A tyrosine on a helix of the target, with a phenylalanine two positions before it, gives this binding site its aromatic character. The target is a glutamine amidotransferase domain-containing protein from Porphyromonas, and the binder is a 63-residue minibinder with two helices.

Target sequence: MKRILIINHHDSFVYNLVQIIRERTDCAYKFINTEDLDENLSLLKDYEYILLSPGPGHPEEFPHLIPTILRCVETHSILGVCLGMQAIALAFGGKIECLPKPKHGHKSRITISGNGSRKLFEGLSAPIFVARYHSWVVSKEHLPSCLSIDAYDEELNIAALSHKKYPICGVQFHPESVITEQGRAIIDNWLK

Starting binder: MKKEENKITEEEYEKIRKELHKQLFKKLDEIAKEIPSPEQAQEIESIVIEEHLKSEKNLKKLL

Co-folded model of the target and the binder:
């Protein structure tokens, strides 16, 4: 039984992400809001997987987000979605940049990087289409050497990244979206 | 017997549902202001509404 802690960052669509996990027969999960971590740091010991939800604004507006990543680097498997990916990049010394034009739910193609991890994308059929709902991107020019770029969007922004040593990865897009038809497979690949 | 770990009360559901609805209208307003093509804006709005309705339905499953 895989035990997953889902941490919500005020995300509008988070219950679509929760439903993907809830439908699995091999998972137990706990859903919490980021604010609940103050009193519940012992929860981290009970769950070997952490799913970091999307959310509005800048990752630093959530005081527990980056500290949780850093606390769990050597002990947990982490998937960060949208805001969660941005937080992973910041936690390891990267930077995020504001997009000139925010994305409001556009269908975008992604291309898997030949130099990154393919784990999240194993068994997927090309072309891979995803939903983008974001105003920030992870900077390629300041990406820490411990992180690899696993996919690019059509504008050559980072669509997925992972840590080279630890099972920590992120996606800029929304696997829970109706646009991201293969999104369940990406979540399933994380949990393998 | 302990409370089910992921269940919410009817009162919590209504509070969250109202917040999700407020966030939906904020998103629709932003789309209308920032996307100059009416046809493109309408397409994106319909997708955002579909995502929201799905999210609300999945929230209700936690009752």
């Amino acid at each position: 039984m895989k035990r997953i802690l889902i941490i919500n960052h005020h995300d509008s669509f988070v219950y679509n992400l929760v439903q993907i996990i809830r439908e699995r027969t091999d998972c137990a999960y706990k859903f919490i809001n980021t604010e609940d971590l103050d009193e519940n740091l012992s929860l981290l010991k009970d769950y070997e997987y952490i799913l970091l939800s999307p959310g509005p604004g800048h990752p630093e507006e959530f005081p527990h987000l980056i500290p949780t990543i850093l606390r769990c680097v050597e002990t947990h498997s982490i998937l960060g979605v949208c805001l969660g990916m941005q937080a992973i990049a910041l936690a390891f010394g990267g930077k995020i940049e504001c997009l000139p034009k925010p994305k409001h739910g556009h269908k975008s193609r992604i291309t898997i990087s030949g130099n990154g991890s393919r784990k999240l994308f194993e068994g997927l059929s090309a072309p891979i289409f995803v939903a983008r709902y974001h105003s920030w991107v992870v900077s390629k020019e300041h990406l820490p050497s411990c992180l690899s770029i696993d996919a690019y969007d059509e504008e050559l922004n980072i669509a997925a990244l992972s840590h080279k040593k630890y099972p920590i990865c992120g996606v800029q897009f929304h696997p829970e979206s109706v646009i991201t038809e293969q999104g369940r497979a990406i979540i399933d690949n994380w949990l393998k | 017997m302990k409370k089910e770990e992921n269940k919410i009360t009817e009162e919590e559901y209504e509070k969250i549902r109202k917040e999700l609805h407020k966030q939906l209208f904020k998103k629709l307003d932003e789309i209308a202001k920032e996307i100059p093509s009416p046809e493109q804006a309408q397409e994106i709005e319909s997708i955002v509404i579909e995502e929201h309705l799905k999210s609300e339905k999945n929230l209700k499953k936690l009752l």

That tyrosine is Y15. The target also offers F13, a loop around S12, a strand carrying H104, and a loop from E176 to I179. All structures and binding changes here are computed from predicted interfaces, and none is measured. Each variant is compared with the parent sequence, the best design up to that point.

## Position 54

Problem: Can K54R, in binder helix 2, be regarded as beneficial for engaging the target?

Solution: Yes, it is predicted to be beneficial. Lysine touches only target N16. Arginine keeps that contact, reaches V178 and hydrogen-bonds to the backbone of E176, so its longer, branched end plausibly helps bridge the target's helix and loop. K54R enters the parent sequence.

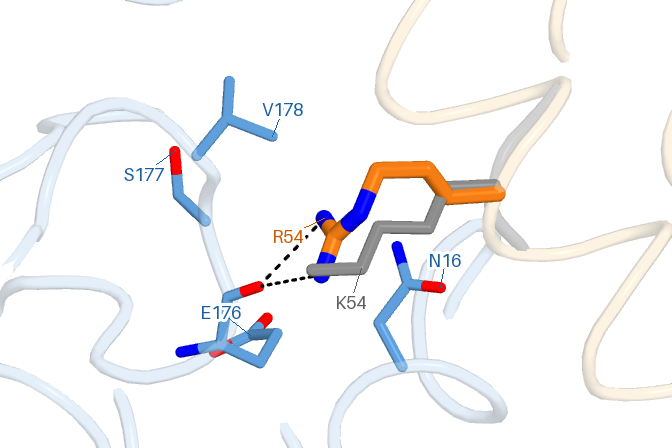
K54R beside target N16, E176, S177 and V178, with the old side chain gray, the new one orange and target residues blue. In every panel, a dashed line is a polar contact in that particular model; the text goes by what most predictions agree on, which may be fewer bonds.

## Positions 23 and 44

Problem: Following Q23K in helix 1 and I44L in helix 2, how does the binder compare with the parent sequence?

Solution: It is predicted to bind better. K23 stays against target S12 and adds a hydrogen bond to the H10 backbone. L44 extends isoleucine's contact with target H104 to G105 and H106, perhaps because leucine branches farther from the backbone. Binder K27 also settles against S12, while S55 loses its bond there. The mutations cannot be credited separately, and both are carried forward.

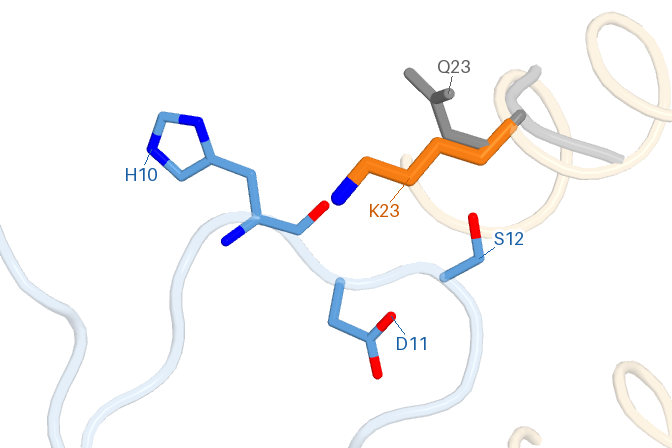
Q23K with target H10, D11 and S12.

## Position 34

Problem: How does E34R, in helix 1, alter the way the binder recognises the target?

Solution: Predicted recognition is essentially unchanged. Glutamate hydrogen-bonds to target H104, whereas arginine only grazes it. That bond therefore seems to contribute little. The parent sequence keeps E34.

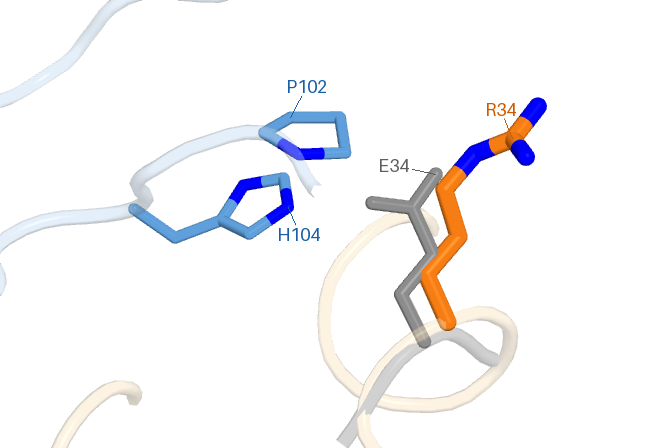
E34R with target P102 and H104.

## Position 6

Problem: If you tried N6K in the binder's N-terminal loop, what outcome would you anticipate?

Solution: The prediction is a decline in binding. Asparagine rests against target Y29 and hydrogen-bonds to the backbone of Y29 and F31, while lysine makes no lasting contact. An amide can both donate and accept hydrogen bonds, which probably suits this strand. A new salt bridge from binder E5 to target R22 does not compensate, and N6 stays.

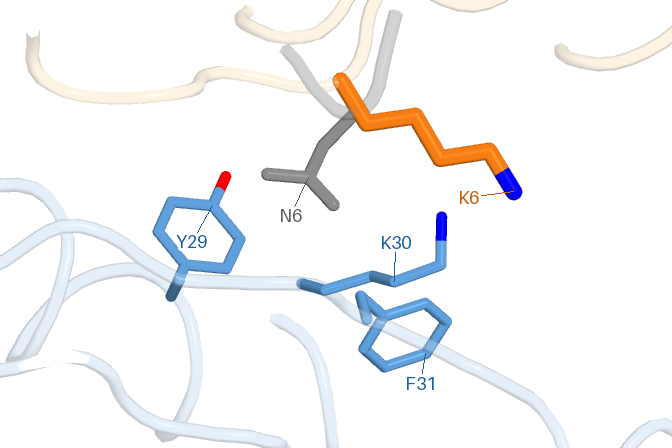
N6K with target Y29, K30 and F31.

## Positions 27 and 52

Problem: Is the variant with K27E in helix 1 and H52M in helix 2 an improvement or a regression?

Solution: Neither, as its predicted binding is on par. Position 27 leaves target S12 and F13 to hydrogen-bond with H104. M52 covers S12 and F13, where histidine only brushes F13, and binder S55 regains its bond to the S12 backbone. Gains and losses may cancel. Neither mutation is kept.

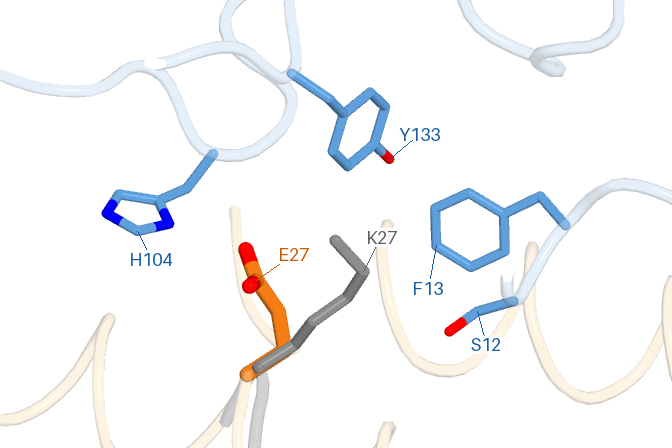
K27E with target S12, F13, H104 and Y133.

## Positions 47 and 51

Problem: Can I47M with E51R, both in helix 2, be considered beneficial?

Solution: No, the pair is predicted to be detrimental. Position 47 shifts from target I179 to G105. R51 lies against target F13 and Y133 but loses glutamate's hydrogen bonds to S177 and the V178 backbone, plausibly because arginine cannot serve as an acceptor. Binder M47 aside, L20, I31 and L44 also shed contacts, and K7 approaches the like-charged target R22. Either mutation could be responsible, and both are dropped.

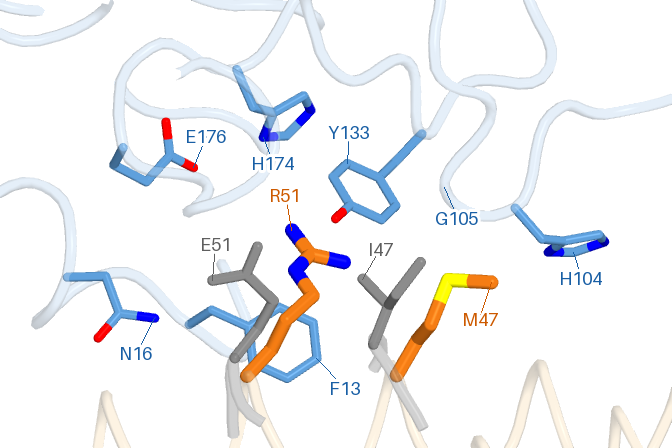
E51R and I47M with target F13, N16, H104, G105, Y133, H174 and E176.

## Positions 2 and 5

Problem: With K2W and E5W in the N-terminal loop, how does the binder compare with the parent sequence?

Solution: It is predicted to bind far worse. K2 only skims target C27, and E5 only skims Y29 and K30. With the tryptophans, the binder cannot be placed reliably on the target. Bulky rings may disrupt this polar loop, but such light original contacts do not explain so large a loss. K2 and E5 remain.

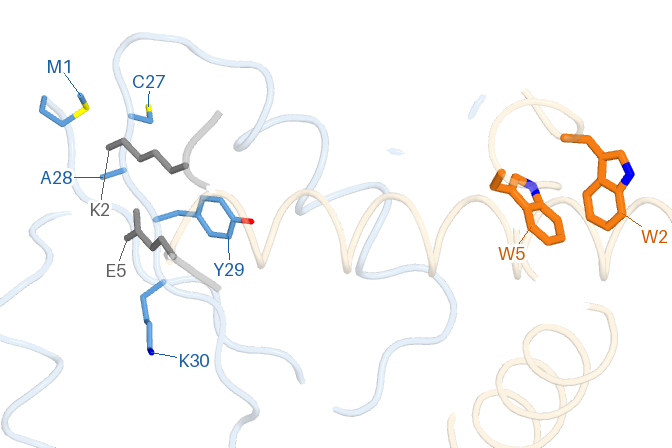
E5W and K2W, laid onto the earlier design's pose, with target M1, C27, A28, Y29 and K30.

## Position 54 revisited

Problem: How does R54K, restoring the original lysine, alter recognition of the target?

Solution: Recognition is predicted to stay about the same. Lysine retains target N16 but gives up V178 and the E176 backbone bond, while binder E34 gains contact with target P102. Arginine's earlier advantage may depend on the surrounding sequence, which now includes K23 and L44, though the contacts do not settle this. R54 stays.

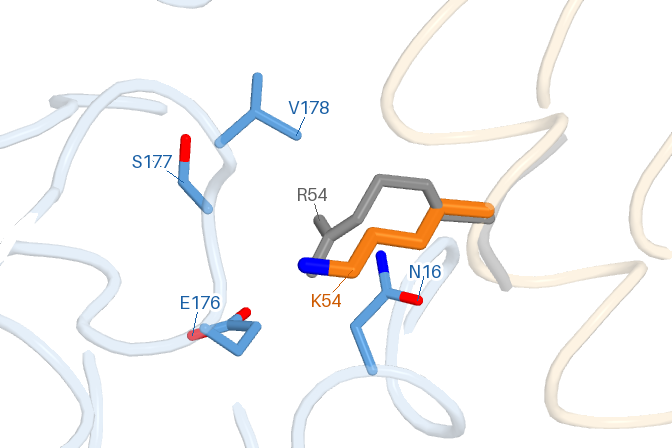
R54K with target N16, E176, S177 and V178.

## Positions 20 and 49

Problem: What would you anticipate from L20M in helix 1 together with I49E in helix 2?

Solution: An improvement in predicted binding. Methionine touches target S12 and Y15 just as leucine does, and position 49 has no persistent target contact in either form, so the contacts do not explain the gain. Flexible methionine might fit the tyrosine more closely, or glutamate might suit a position away from the interface. Both mutations join the parent sequence.

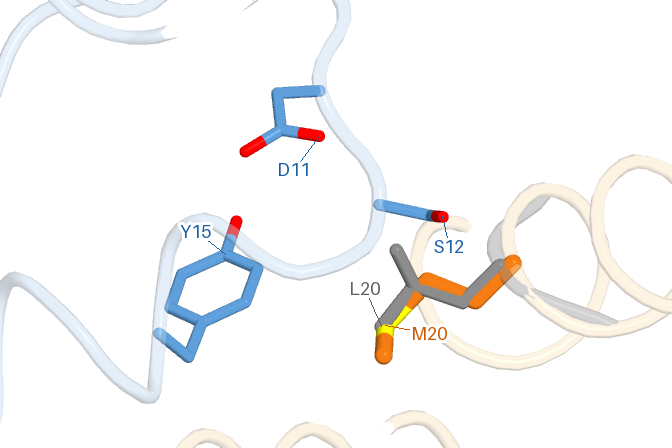
L20M with target D11, S12 and Y15.

## Positions 27 and 34

Problem: Is K27I with E34R, both in helix 1, an improvement or a regression?

Solution: Neither, since the modelled binding is comparable. I27 keeps target F13 but cannot make lysine's hydrogen bond to S12, and R34 trades the H104 bond for glancing contact with P102 and H104. Binder E30 and H52 gain contacts as I35 and L44 lose some. These polar links appear dispensable, and the parent sequence stands.

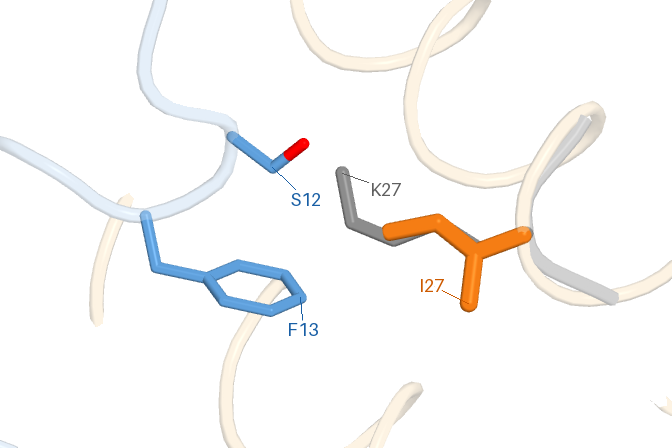
K27I with target S12 and F13.

## Position 55

Problem: Can S55A, in helix 2, be regarded as beneficial?

Solution: No, it is predicted to be inconsequential. Removing the hydroxyl removes a hydrogen bond to the target's S12 backbone, but alanine still meets F13 and keeps the main-chain bond to N16. A small side chain seems sufficient here. S55 is retained.

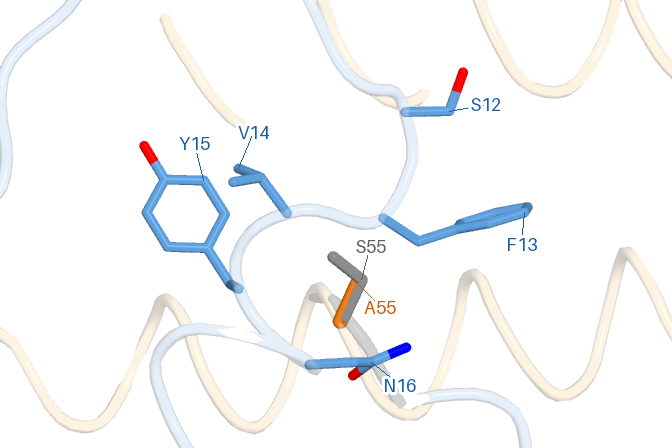
S55A with target S12, F13, V14, Y15 and N16.

## Positions 48 and 50

Problem: Following V48F and E50D in helix 2, how does the binder compare with the parent sequence?

Solution: Its predicted binding is worse. F48 presses against target F13, H104 and Y133, which valine hardly reaches, while the shorter D50 loses target V178. Binder E51 and L62 gain contacts, but K27 leaves F13, I35 leaves H104 and L44 leaves G105. Crowding by the ring, the lost reach at 50, or both could be the cause. Neither mutation is kept.

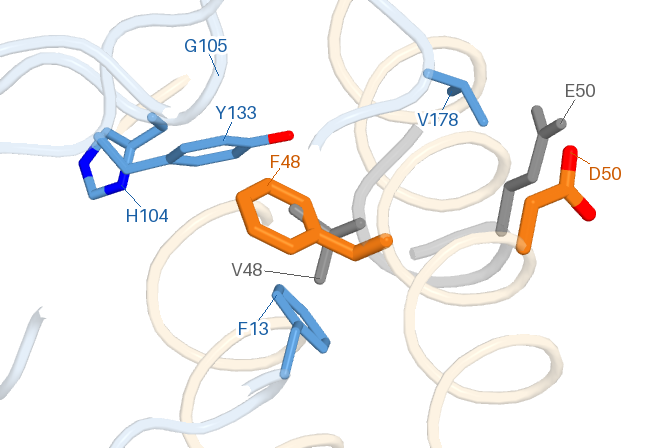
V48F and E50D with target F13, H104, G105, Y133 and V178.

## Positions 59 and 62

Problem: How do L59K and L62F, near the end of helix 2, alter recognition?

Solution: Predicted recognition worsens sharply. Both leucines lie against target Y15, and the variant has no dependable bound arrangement. A charge and a rigid ring probably spoil the nonpolar cover around the tyrosine, though their separate effects are unknown. The leucines stay.

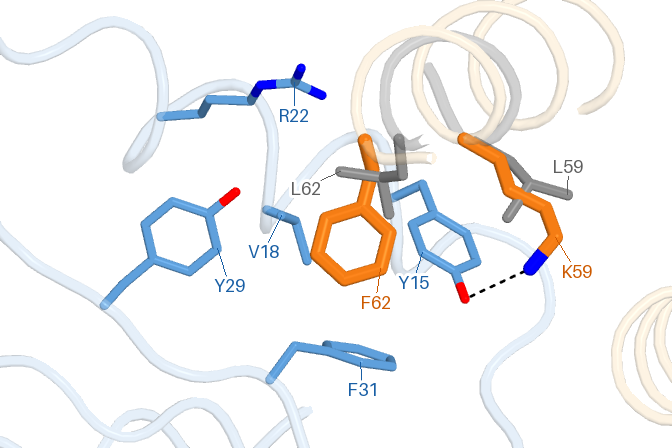
L62F and L59K with target Y15, V18, R22, Y29 and F31.

## Positions 48 and 61

Problem: If you tried V48L and K61Q in helix 2, what would you anticipate?

Solution: Essentially no change in predicted binding. L48 makes fuller contact than valine with target F13 and Y133. Q61 hydrogen-bonds to target R22, which K61 engages through its backbone. Binder N58 and L62 gain contacts, while L44 loses G105. Modest extra bulk at 48 seems tolerated, but neither mutation is adopted.

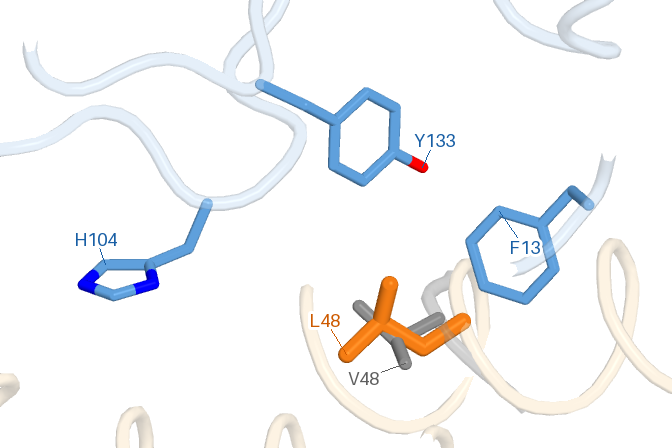
V48L with target F13, H104 and Y133.

## Positions 23 and 49

Problem: Is the variant with the reversions K23Q and E49I an improvement or a regression?

Solution: Neither, as it is predicted to perform on par. Glutamine here matches lysine's contact with target S12 and its bond to the H10 backbone, and position 49 still makes no regular contact. This suggests that L44 and M20 matter more in the earlier paired gains, although neither is tested alone. K23 and E49 remain.

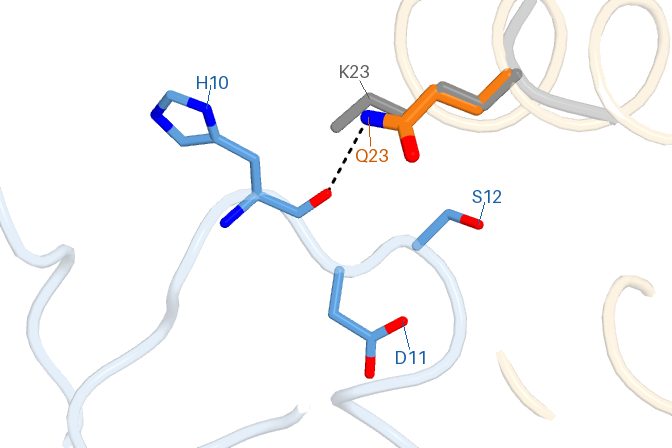
K23Q with target H10, D11 and S12.

## Positions 16 and 31

Problem: Can I16M with I31Q, both in helix 1, be considered beneficial?

Solution: No, the pair is predicted to be strongly detrimental. M16 largely loses isoleucine's contact with target Y15. Q31 stays against target H104 and adds a bond to its backbone, but binder I35 leaves H104 and L44 leaves G105 and H106. Loosening both nonpolar patches may explain the loss, which cannot be assigned to one mutation. Both isoleucines stay.

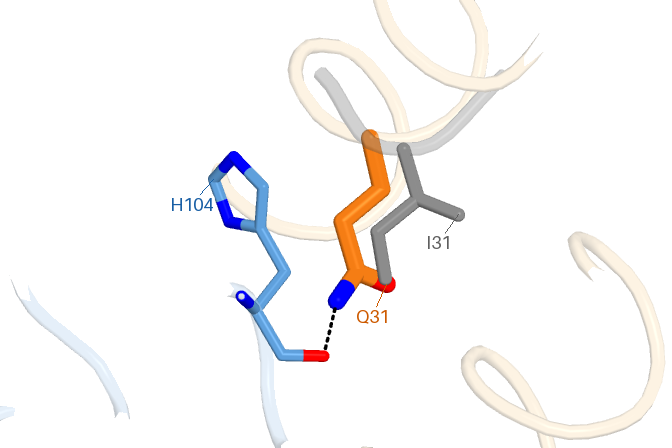
I31Q with target H104.

## Positions 30 and 61

Problem: With E30D in helix 1 and K61R in helix 2, how does the binder compare with the parent sequence?

Solution: It is predicted to bind comparably. Either acid at 30 only brushes target H104. R61 keeps the main-chain bond to target R22, and bringing their positive charges close has no evident cost in this pair. The parent sequence is unchanged.

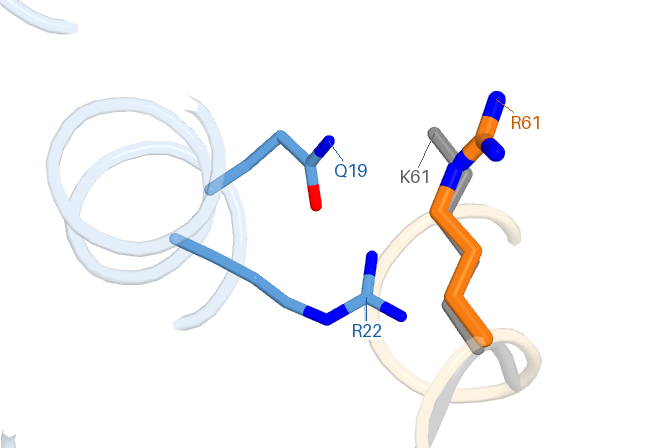
K61R with target Q19 and R22.

## The resulting design

The best design carries L20M, Q23K, I44L, I49E and K54R. It is predicted to bind far better than the start, with a confidently modelled interface.

Final binder: MKKEENKITEEEYEKIRKEMHKKLFKKLDEIAKEIPSPEQAQELESIVEEEHLRSEKNLKKLL

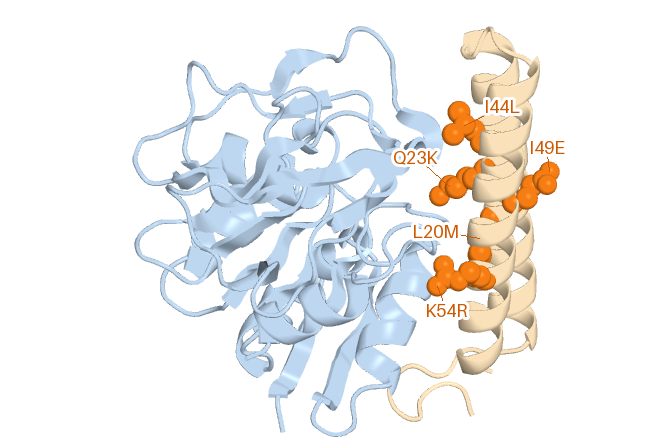
The final complex, with the target pale blue, the binder pale orange and side chains that differ from the start as orange spheres.

## What the target wants

The predictions favor nonpolar, non-aromatic side chains around two target rings: binder I16, M20, L59 and L62 at Y15, and I31, I35 and L44 at H104. Between these patches, they favor keeping I47 against target I179, E50 against V178, and E51 as an acceptor for the S177–V178 loop. Much of this evidence comes from paired mutations.

At binder position 6, the predictions favor an amide that meets the target backbone at Y29 and F31. Arginine at 54 helps in one setting and ties with lysine in another. Position 55 accepts serine or alanine, while 23, 27, 30, 34 and 61 tolerate the substitutions tried.

The changes to avoid are lysine at 6, paired tryptophans at 2 and 5, and the combinations I47M with E51R, V48F with E50D, L59K with L62F, and I16M with I31Q. An added hydrogen bond or larger ring is not predicted to pay off when the surrounding contacts come apart.